# Fitting a nanobody to an Spx/MgsR regulator

The surface this nanobody covers is a stretch of helices, where leucines and an isoleucine sit among charged side chains, together with several neighboring loops. It belongs to the target, an Spx/MgsR family transcriptional regulator from Bacillota.

Target sequence: MKALLIGYKSCSTCKKTEKFLEEKKIDYKFQDVKEEKPEKDQIKDLYEKSGLEIKKFFNTSGQIYRKLNLKDKLKDMTEDEKLDLLASDGMLLKRPILVYGDDVVVGRLNIEKYFEK

Starting nanobody: EVQLVESGGGLVQPGGSLRLSCAASGRTSNTVFMGWYRQAPGKGRELVAGILSTGLILGYADSVKGRFTISRDNAKNTLYLQMNSLRPEDTAVYYCAFIAYLEDDDSDDLVEYWGQGTLVTVSS

Predicted structure:
């Protein structure tokens, strides 16, 4: 079974996660959020499968998130508008994200924990 | 580098309308956000309306909702603000701003470009 790891190629957390998957011999494909920007349908699928609140998919520490003051703007947006926003720029998406079978796991530490079950 | 030039300001009576334009020149391909800001006398600069490079409108200030409409023409590289039902409290210098990535691809460093502003005065 082949995993999908969604991330940013220059992100240290994403690089650490790739190394973890390789050491565990997990077969995976890497999708770069800038080179292969996730589209709205993909993000909606990730969100629905994850069971997480949509706010968990935002890269709240990112420069674009802070520069656009999204913390204040998100509270006035519908779920559909938030999906559109996440699809507008891959640097807004929280990373890394693992897709493995029907499971969607967000964040390096959660991904490592997922494989230690 | 991006250069921004606003136009369309002026004196208008309450209830009137104005359309602001922001003509952009230079490299705009790395732009992620375009917005109109305003600064009233004695106040800080506030975001009035914003639009993402994808065309997604990123909110309006509560005070202008239903009255102002942001739009853009990609072919003319121009950002617009249609201002209807103008009120005296809309009096301000209006600024166009573009936020862009500093480099192509692999960078998340951002730069802001600002116009010189255009004065809108709403008075009887």
């Amino acid at each position: 079974m082949k995993a999908l790891l969604i991330g940013y190629k220059s992100c240290s957390t994403c690089k650490k996660t790739e190394k973890f998957l390789e050491e565990k011999k997990i077969d995976y494909k890497f999708q770069d959020v800038k080179e292969e920007k996730p589209e709205k349908d993909q993000i909606k699928d990730l969100y629905e499968k994850s069971g997480l609140e949509i706010k968990k998919f935002f890269n709240t520490s990112g420069q674009i998130y802070r520069k656009l003051n999204l913390k204040d703007k998100l509270k006035d947006m519908t779920e559909d508008e938030k999906l559109d926003l996440l699809a507008s720029d891959g640097m807004l998406l929280k990373r890394p994200i693992l897709v493995y079978g029907d499971d969607v796991v967000v964040g390096r530490l959660n991904i490592e924990k997922y494989f230690e079950k | 580098e991006v250069q921004l030039v606003e136009s369309g300001g002026g004196l208008v009576q309450p209830g009137g309308s104005l359309r602001l334009s922001c003509a952009a020149s230079g490299r705009t391909s790395n732009t992620v956000f375009m917005g109109w800001y305003r600064q009233a006398p004695g106040k800080g600069r506030e975001l009035v309306a914003g639009i993402l490079s994808t065309g997604l409108i990123l909110g309006y200030a509560d005070s202008v909702k239903g009255r102002f409409t942001i739009s853009r023409d990609n072919a003319k590289n121009t950002l617009y603000l249609q201002m209807n039902s103008l009120r005296p409290e809309d009096t301000a210098v209006y600024y166009c701003a573009f936020i862009a990535y500093l480099e192509d691809d692999d960078s998340d460093d951002l730069v802001e470009y600002w116009g010189q502003g255009t004065l809108v005065t709403v008075s009887s």

All structures and binding changes here were computed, and none was confirmed by measurement. Residues are numbered sequentially along each chain, not by an antibody scheme.

In the starting model, the binder's CDR1 touched target I64 and L68, and CDR2 lay along the helical surface that includes L70 and L85. CDR3 ran from target Q63 and K67 out to the loops around Y8 and K34. Each mutant was made from, and compared with, the best binder up to that point, called the parent sequence.

## Mutant 1: L52->R and D109->Y

L52->R and D109->Y on the target: probable severe impairment. The mutant could not be placed reliably. In CDR2, L52 had grazed target L68, L85 and S88, while D109 in CDR3 had hydrogen-bonded to target Q63. Arginine may be a poor fit beside those leucines, but either mutation could be responsible.

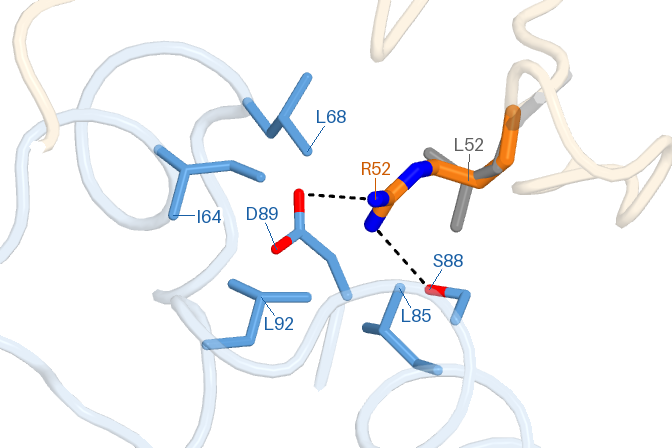
L52->R near target L68, L85 and S88, with the old side chain gray, the new one orange and target residues blue. Only one of the repeated predictions is pictured each time, with dashes for its possible hydrogen bonds; the discussion ignores those that don't recur across predictions.

## Mutant 2: I99->L, D106->N and L110->V

This CDR3 variant showed improved predicted binding to the target. I99 had touched only target K67, whereas leucine also reached I64 and L68. N106 gave up a salt bridge to target K9 but escaped the like charge of E35. V110 kept leucine's contacts and added a backbone hydrogen bond to target Q63. Binder Y101 also gained target I64, although D108 lost a hydrogen bond to Q63.

Fuller hydrophobic coverage of I64 is a plausible explanation. All three mutations entered the parent sequence.

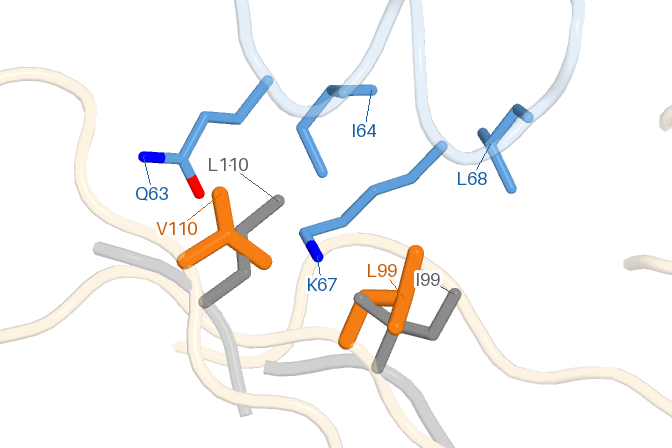
L110->V and I99->L beside target Q63, I64, K67 and L68.

## Mutant 3: T54->S and L56->F

With T54->S and L56->F in place, the binder was predicted to outperform the parent sequence. Both sit in CDR2. Serine kept threonine's contact with target S88, while phenylalanine held on to target D84 and L85 and extended to M77. The ring may bury more nonpolar surface, though it was not tested alone. Both mutations were carried forward.

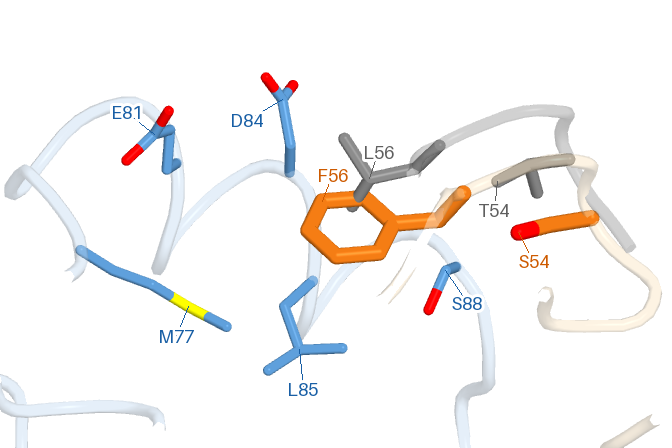
L56->F and T54->S with target M77, E81, D84, L85 and S88.

## Mutant 4: S54->T, F56->L and V110->L

These three reversions on the target: probable impairment. T54 still met target S88, but L56 fell short of M77. L110 made the same contacts as valine, yet binder L99 lost target I64 and L68, and Y101 lost I64. Thinner packing in both loops may explain the decline.

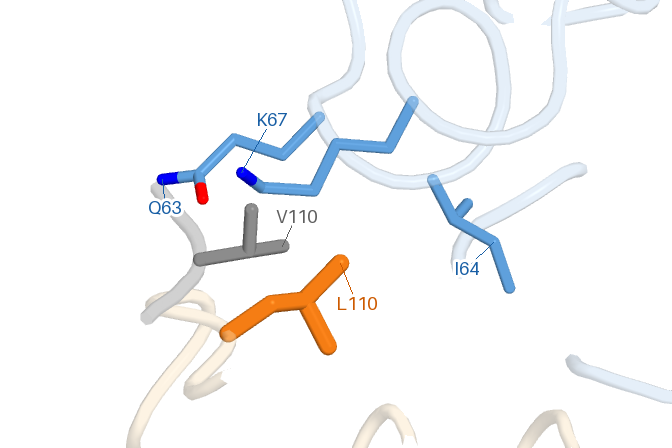
V110->L beside target Q63, I64 and K67.

## Mutant 5: L58->A and Y101->R

The L58->A, Y101->R variant showed sharply reduced predicted binding. No trustworthy pose emerged. L58 in CDR2 had rested against target L68, L70 and K73, a patch alanine is probably too short to fill. Y101 had touched target I64 and M91 and hydrogen-bonded to D89. Arginine could in principle pair with that aspartate, but lacks the aromatic ring.

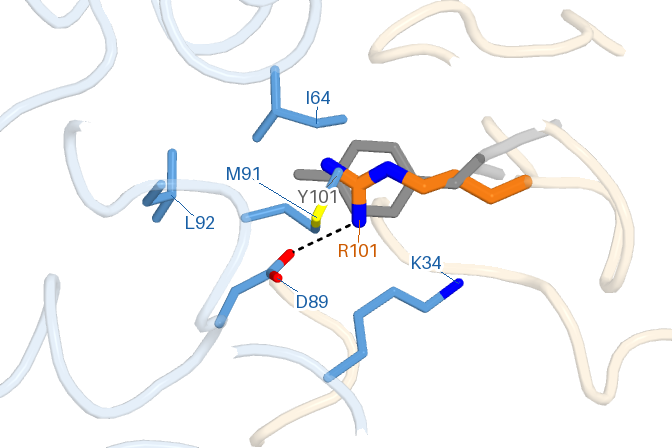
Y101->R near target I64, D89 and M91.

## Mutant 6: V32->L, D108->W and V110->L

With these three mutations in place, the binder was expected to underperform the parent sequence. In CDR1, L32 touched target I64 and D89 just as valine had. In the parent model, D108 hydrogen-bonded to target N59 and formed a salt bridge with R95. Tryptophan traded those for target Y8 and K34. L110 kept its contacts, but binder L99 and Y101 again lost target I64. Either loss could have mattered.

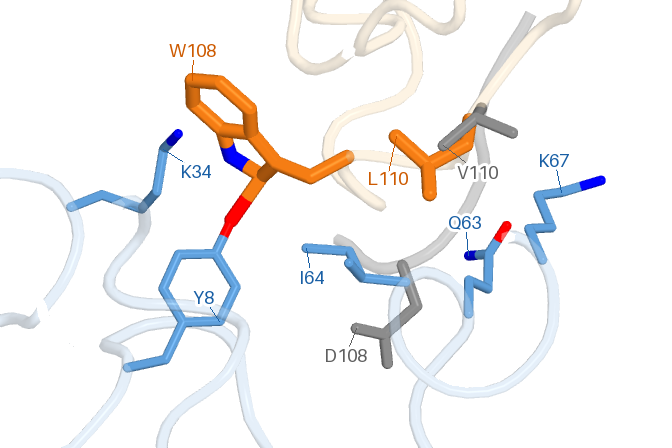
D108->W and V110->L near target Y8, K34, Q63, I64 and K67, with the old binder laid onto the new pose.

## Mutant 7: S54->T and V110->L

S54->T and V110->L on the target: probable impairment. Neither position changed partners, and this time F56 was retained, even gaining target E81. However, binder D108 lost its hydrogen bond to target N59, and L99 and Y101 once more left I64. That recurring loss suggests that leucine at 110 crowds its neighbors, although threonine may have contributed.

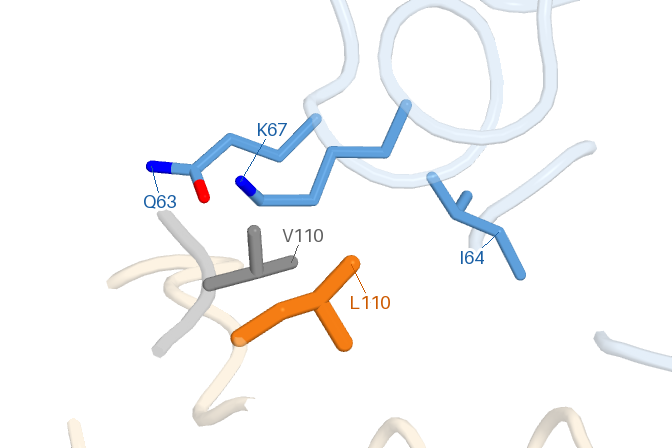
V110->L with target Q63, I64 and K67.

## Mutant 8: Y101->I and E112->Y

The Y101->I, E112->Y variant showed much weaker predicted binding. Isoleucine preserved contact with target I64 and M91 but could not hydrogen-bond to D89. Late in CDR3, E112 had formed a salt bridge with target K67, whereas tyrosine only brushed K67 and L68. Binder L99 also lost target I64 and K67. Hydrophobic bulk apparently could not replace the polar anchors.

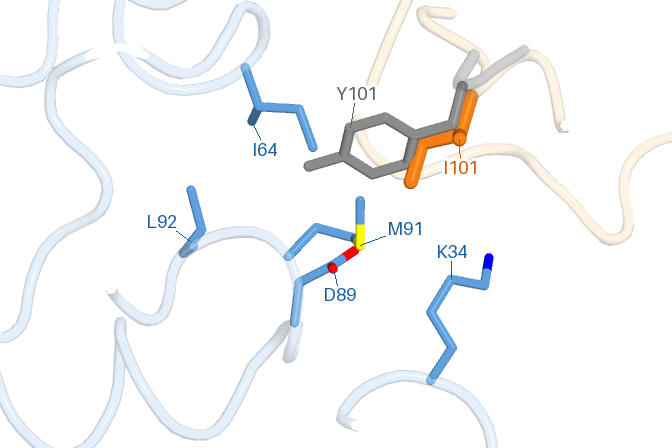
Y101->I beside target I64, D89 and M91.

## Mutant 9: L58->M and D108->Q

With L58->M and D108->Q in place, the binder was predicted to fall far below the parent sequence. Methionine only skimmed target L68, L70 and K73, where leucine had sat snugly. Glutamine kept the hydrogen bond to target N59 and touched M91, but lost the salt bridge with R95. These modest-looking swaps may have cost both shape fit and charge pairing.

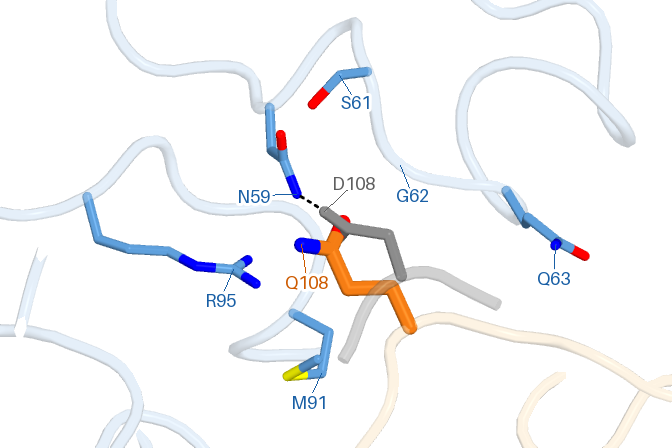
D108->Q among target N59, G62, M91 and R95.

## Mutant 10: L99->P and V110->S

L99->P and V110->S on the target: probable severe impairment. The complex could not be modelled with confidence. Both original side chains had covered target I64 and K67. Serine offers little nonpolar surface there, and proline may distort the base of CDR3.

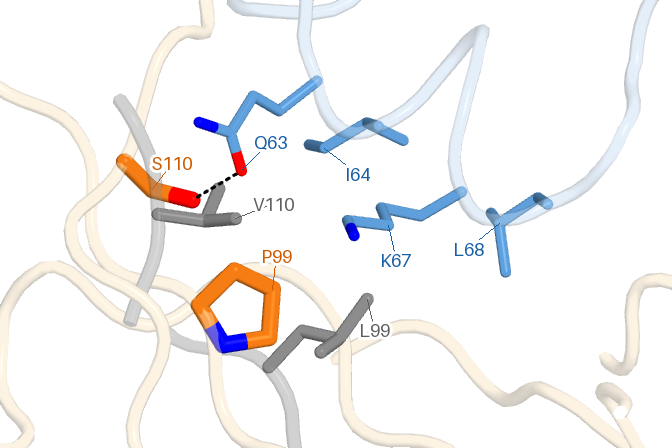
V110->S and L99->P near target Q63, I64, K67 and L68.

## Mutant 11: L52->M and D108->E

The L52->M, D108->E variant showed stronger predicted binding. Methionine settled against target L85 and S88, which leucine had only grazed. Glutamate kept the salt bridge to target R95 and exchanged N59 and G62 for contact with Y8 and M91. Elsewhere, binder F56 reached target E81, and D105 gained a backbone hydrogen bond to Y8 while approaching the like charge of E35.

Each new side chain seems to add reach while preserving its predecessor's chemistry. Both joined the parent sequence.

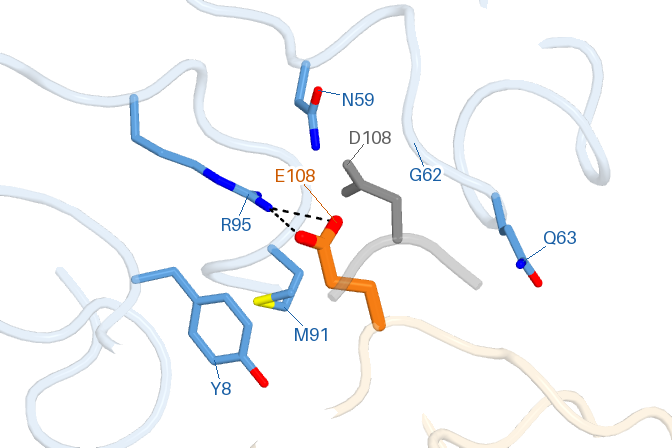
D108->E with target Y8, N59, G62, M91 and R95.

## Mutant 12: F33->P and L99->G

With F33->P and L99->G in place, the binder was expected to do far worse than the parent sequence. Its placement was uncertain. F33 in CDR1 and L99 had both leaned on target L68, so the pair probably stripped that leucine of cover and may have altered both backbones.

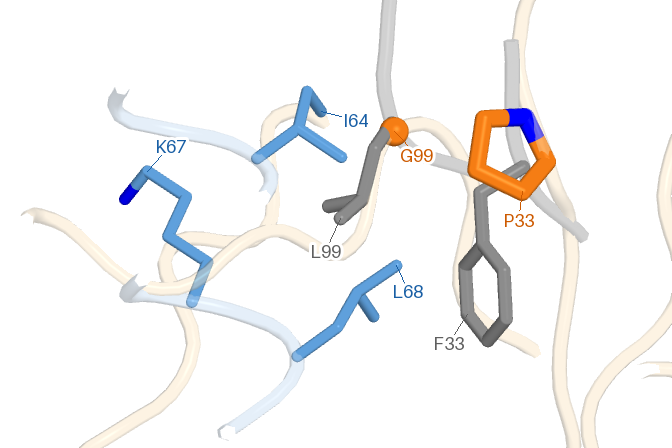
L99->G and F33->P near target I64, K67 and L68, with the variant laid onto the earlier design's pose.

## Mutant 13: L99->D and D105->Q

L99->D and D105->Q on the target: probable impairment. Q105 kept the backbone hydrogen bond to target Y8 and removed the like-charge pairing with E35, seemingly a helpful change. But D99 made only glancing contact with target I64 and K67, and binder V110 lost K67. Position 99 appears to need hydrophobic packing, despite the nearby lysine.

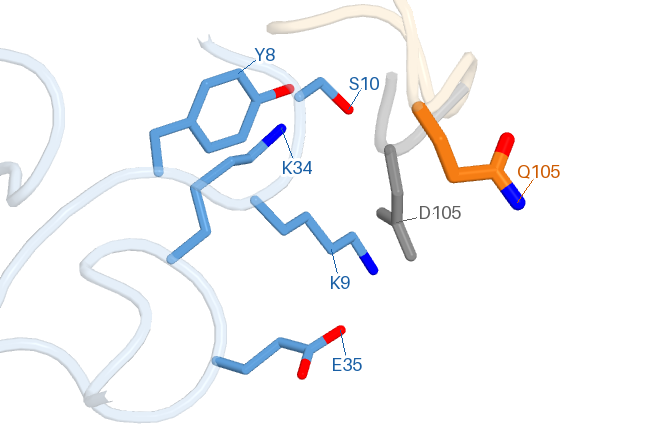
D105->Q near target Y8, K9, S10, K34 and E35.

## Mutant 14: Y101->M and L102->Q

The Y101->M, L102->Q variant showed reduced predicted binding. Neither residue at CDR3 position 102 touched the target steadily. Methionine at 101 kept target I64 and M91 but lost D89 and its hydrogen bond, while binder L99 and V110 slipped off I64. Added leucine contacts from CDR2 apparently did not compensate.

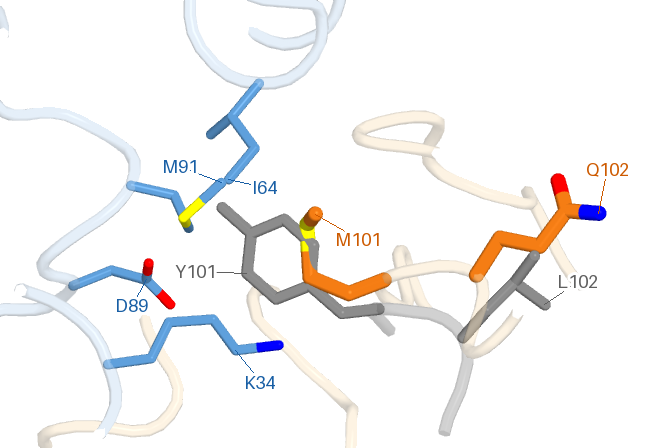
Y101->M and L102->Q with target K34, I64, D89 and M91.

## Mutant 15: F33->V and N106->A

With F33->V and N106->A in place, the binder was predicted to trail the parent sequence badly. It adopted a different pose. V33 merely brushed target I64, where phenylalanine had covered L68. N106 had hydrogen-bonded to target S10, but alanine found no steady partner. Either smaller side chain may have loosened the original arrangement.

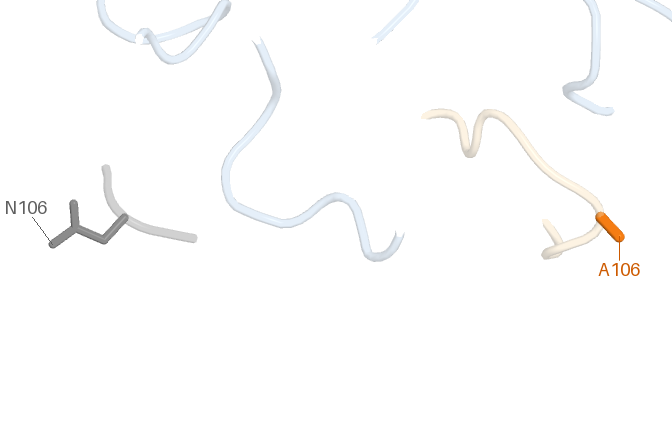
N106->A, with the old binder laid onto the new pose and no target residue close enough to draw.

## Mutant 16: L58->R, Y101->H and S107->D

These three mutations on the target: probable severe impairment. The pose changed. R58 exchanged leucine's packing for a backbone hydrogen bond to target K73, and H101 left target I64, D89 and M91 for Y8. In CDR3, S107 had made a backbone hydrogen bond to target Y8, whereas aspartate bonded to S12. With the whole binder repositioned, the contacts cannot single out a cause.

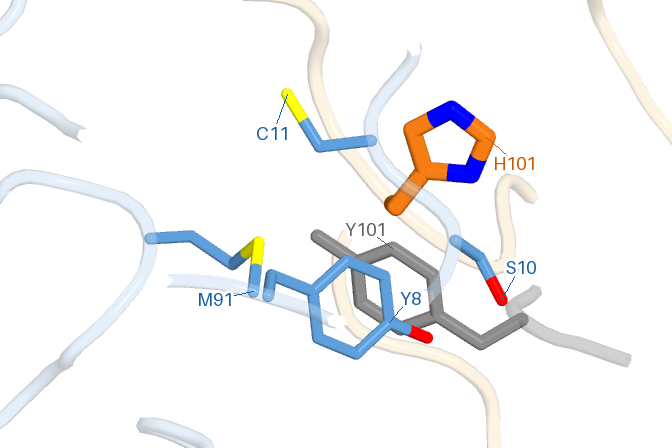
Y101->H near target Y8, S10, C11 and M91, with the old binder laid onto the new pose.

## Mutant 17: F33->Y and Y101->F

The F33->Y, Y101->F variant showed greatly reduced predicted binding. Adding one hydroxyl and removing another produced a different pose. Y33 met target I64 instead of L68, and F101 touched target Y8, S10 and M91, with no bond to D89. A hydroxyl may be unwelcome at 33, needed at 101, or both.

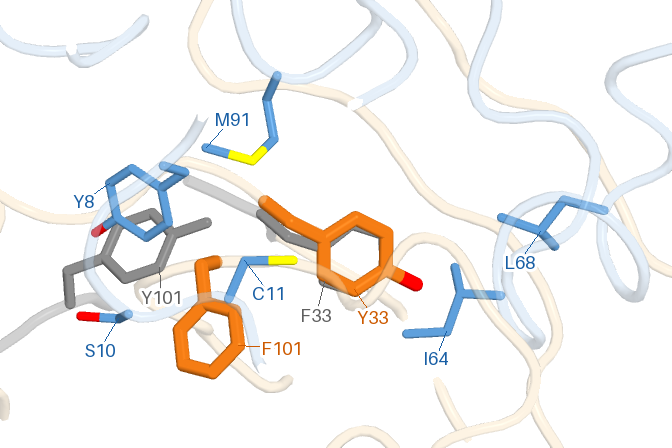
Y101->F and F33->Y with target Y8, S10, C11, I64, L68 and M91, the old binder laid onto the new pose.

## What this target wants

The best design was mutant 11, carrying L52->M, T54->S, L56->F, I99->L, D106->N, D108->E and L110->V. It was predicted to bind far better than the start, with a confidently modelled interface.

Final nanobody: EVQLVESGGGLVQPGGSLRLSCAASGRTSNTVFMGWYRQAPGKGRELVAGIMSSGFILGYADSVKGRFTISRDNAKNTLYLQMNSLRPEDTAVYYCAFLAYLEDDNSEDVVEYWGQGTLVTVSS

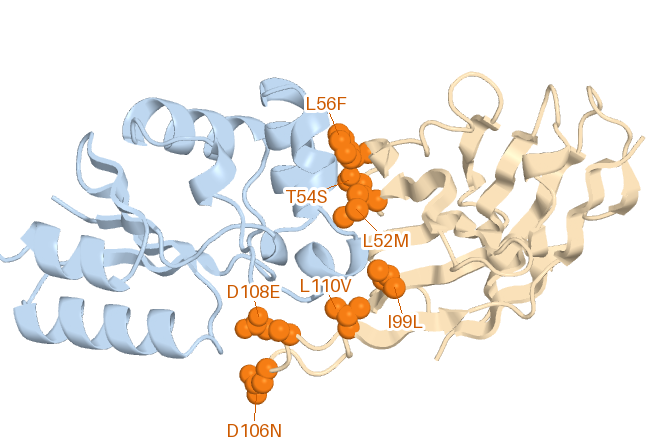
The final complex, with the target pale blue, the binder pale orange and side chains that differ from the start as orange spheres.

Mutations always came in groups, so preferences at single positions are inferences. The predictions favor close hydrophobic cover of target I64, L68 and L70, supplied by binder F33, L58, L99 and a compact valine at 110. They also favor methionine at 52 and phenylalanine at 56 against target L85, with serine at 54 beside S88.

Around that core, the models prefer specific polar partners. Tyrosine at 101 combines packing with a hydrogen bond to target D89, and every mutant that replaced it fared worse. Acidic side chains at 108 and 112 pair with target R95 and K67, while N106 bonds to S10.

The predictions argue against small, charged or proline replacements in the hydrophobic core, leucine at 110, and giving up those salt bridges. Even conservative swaps at 33, 58 and 101 deserve caution.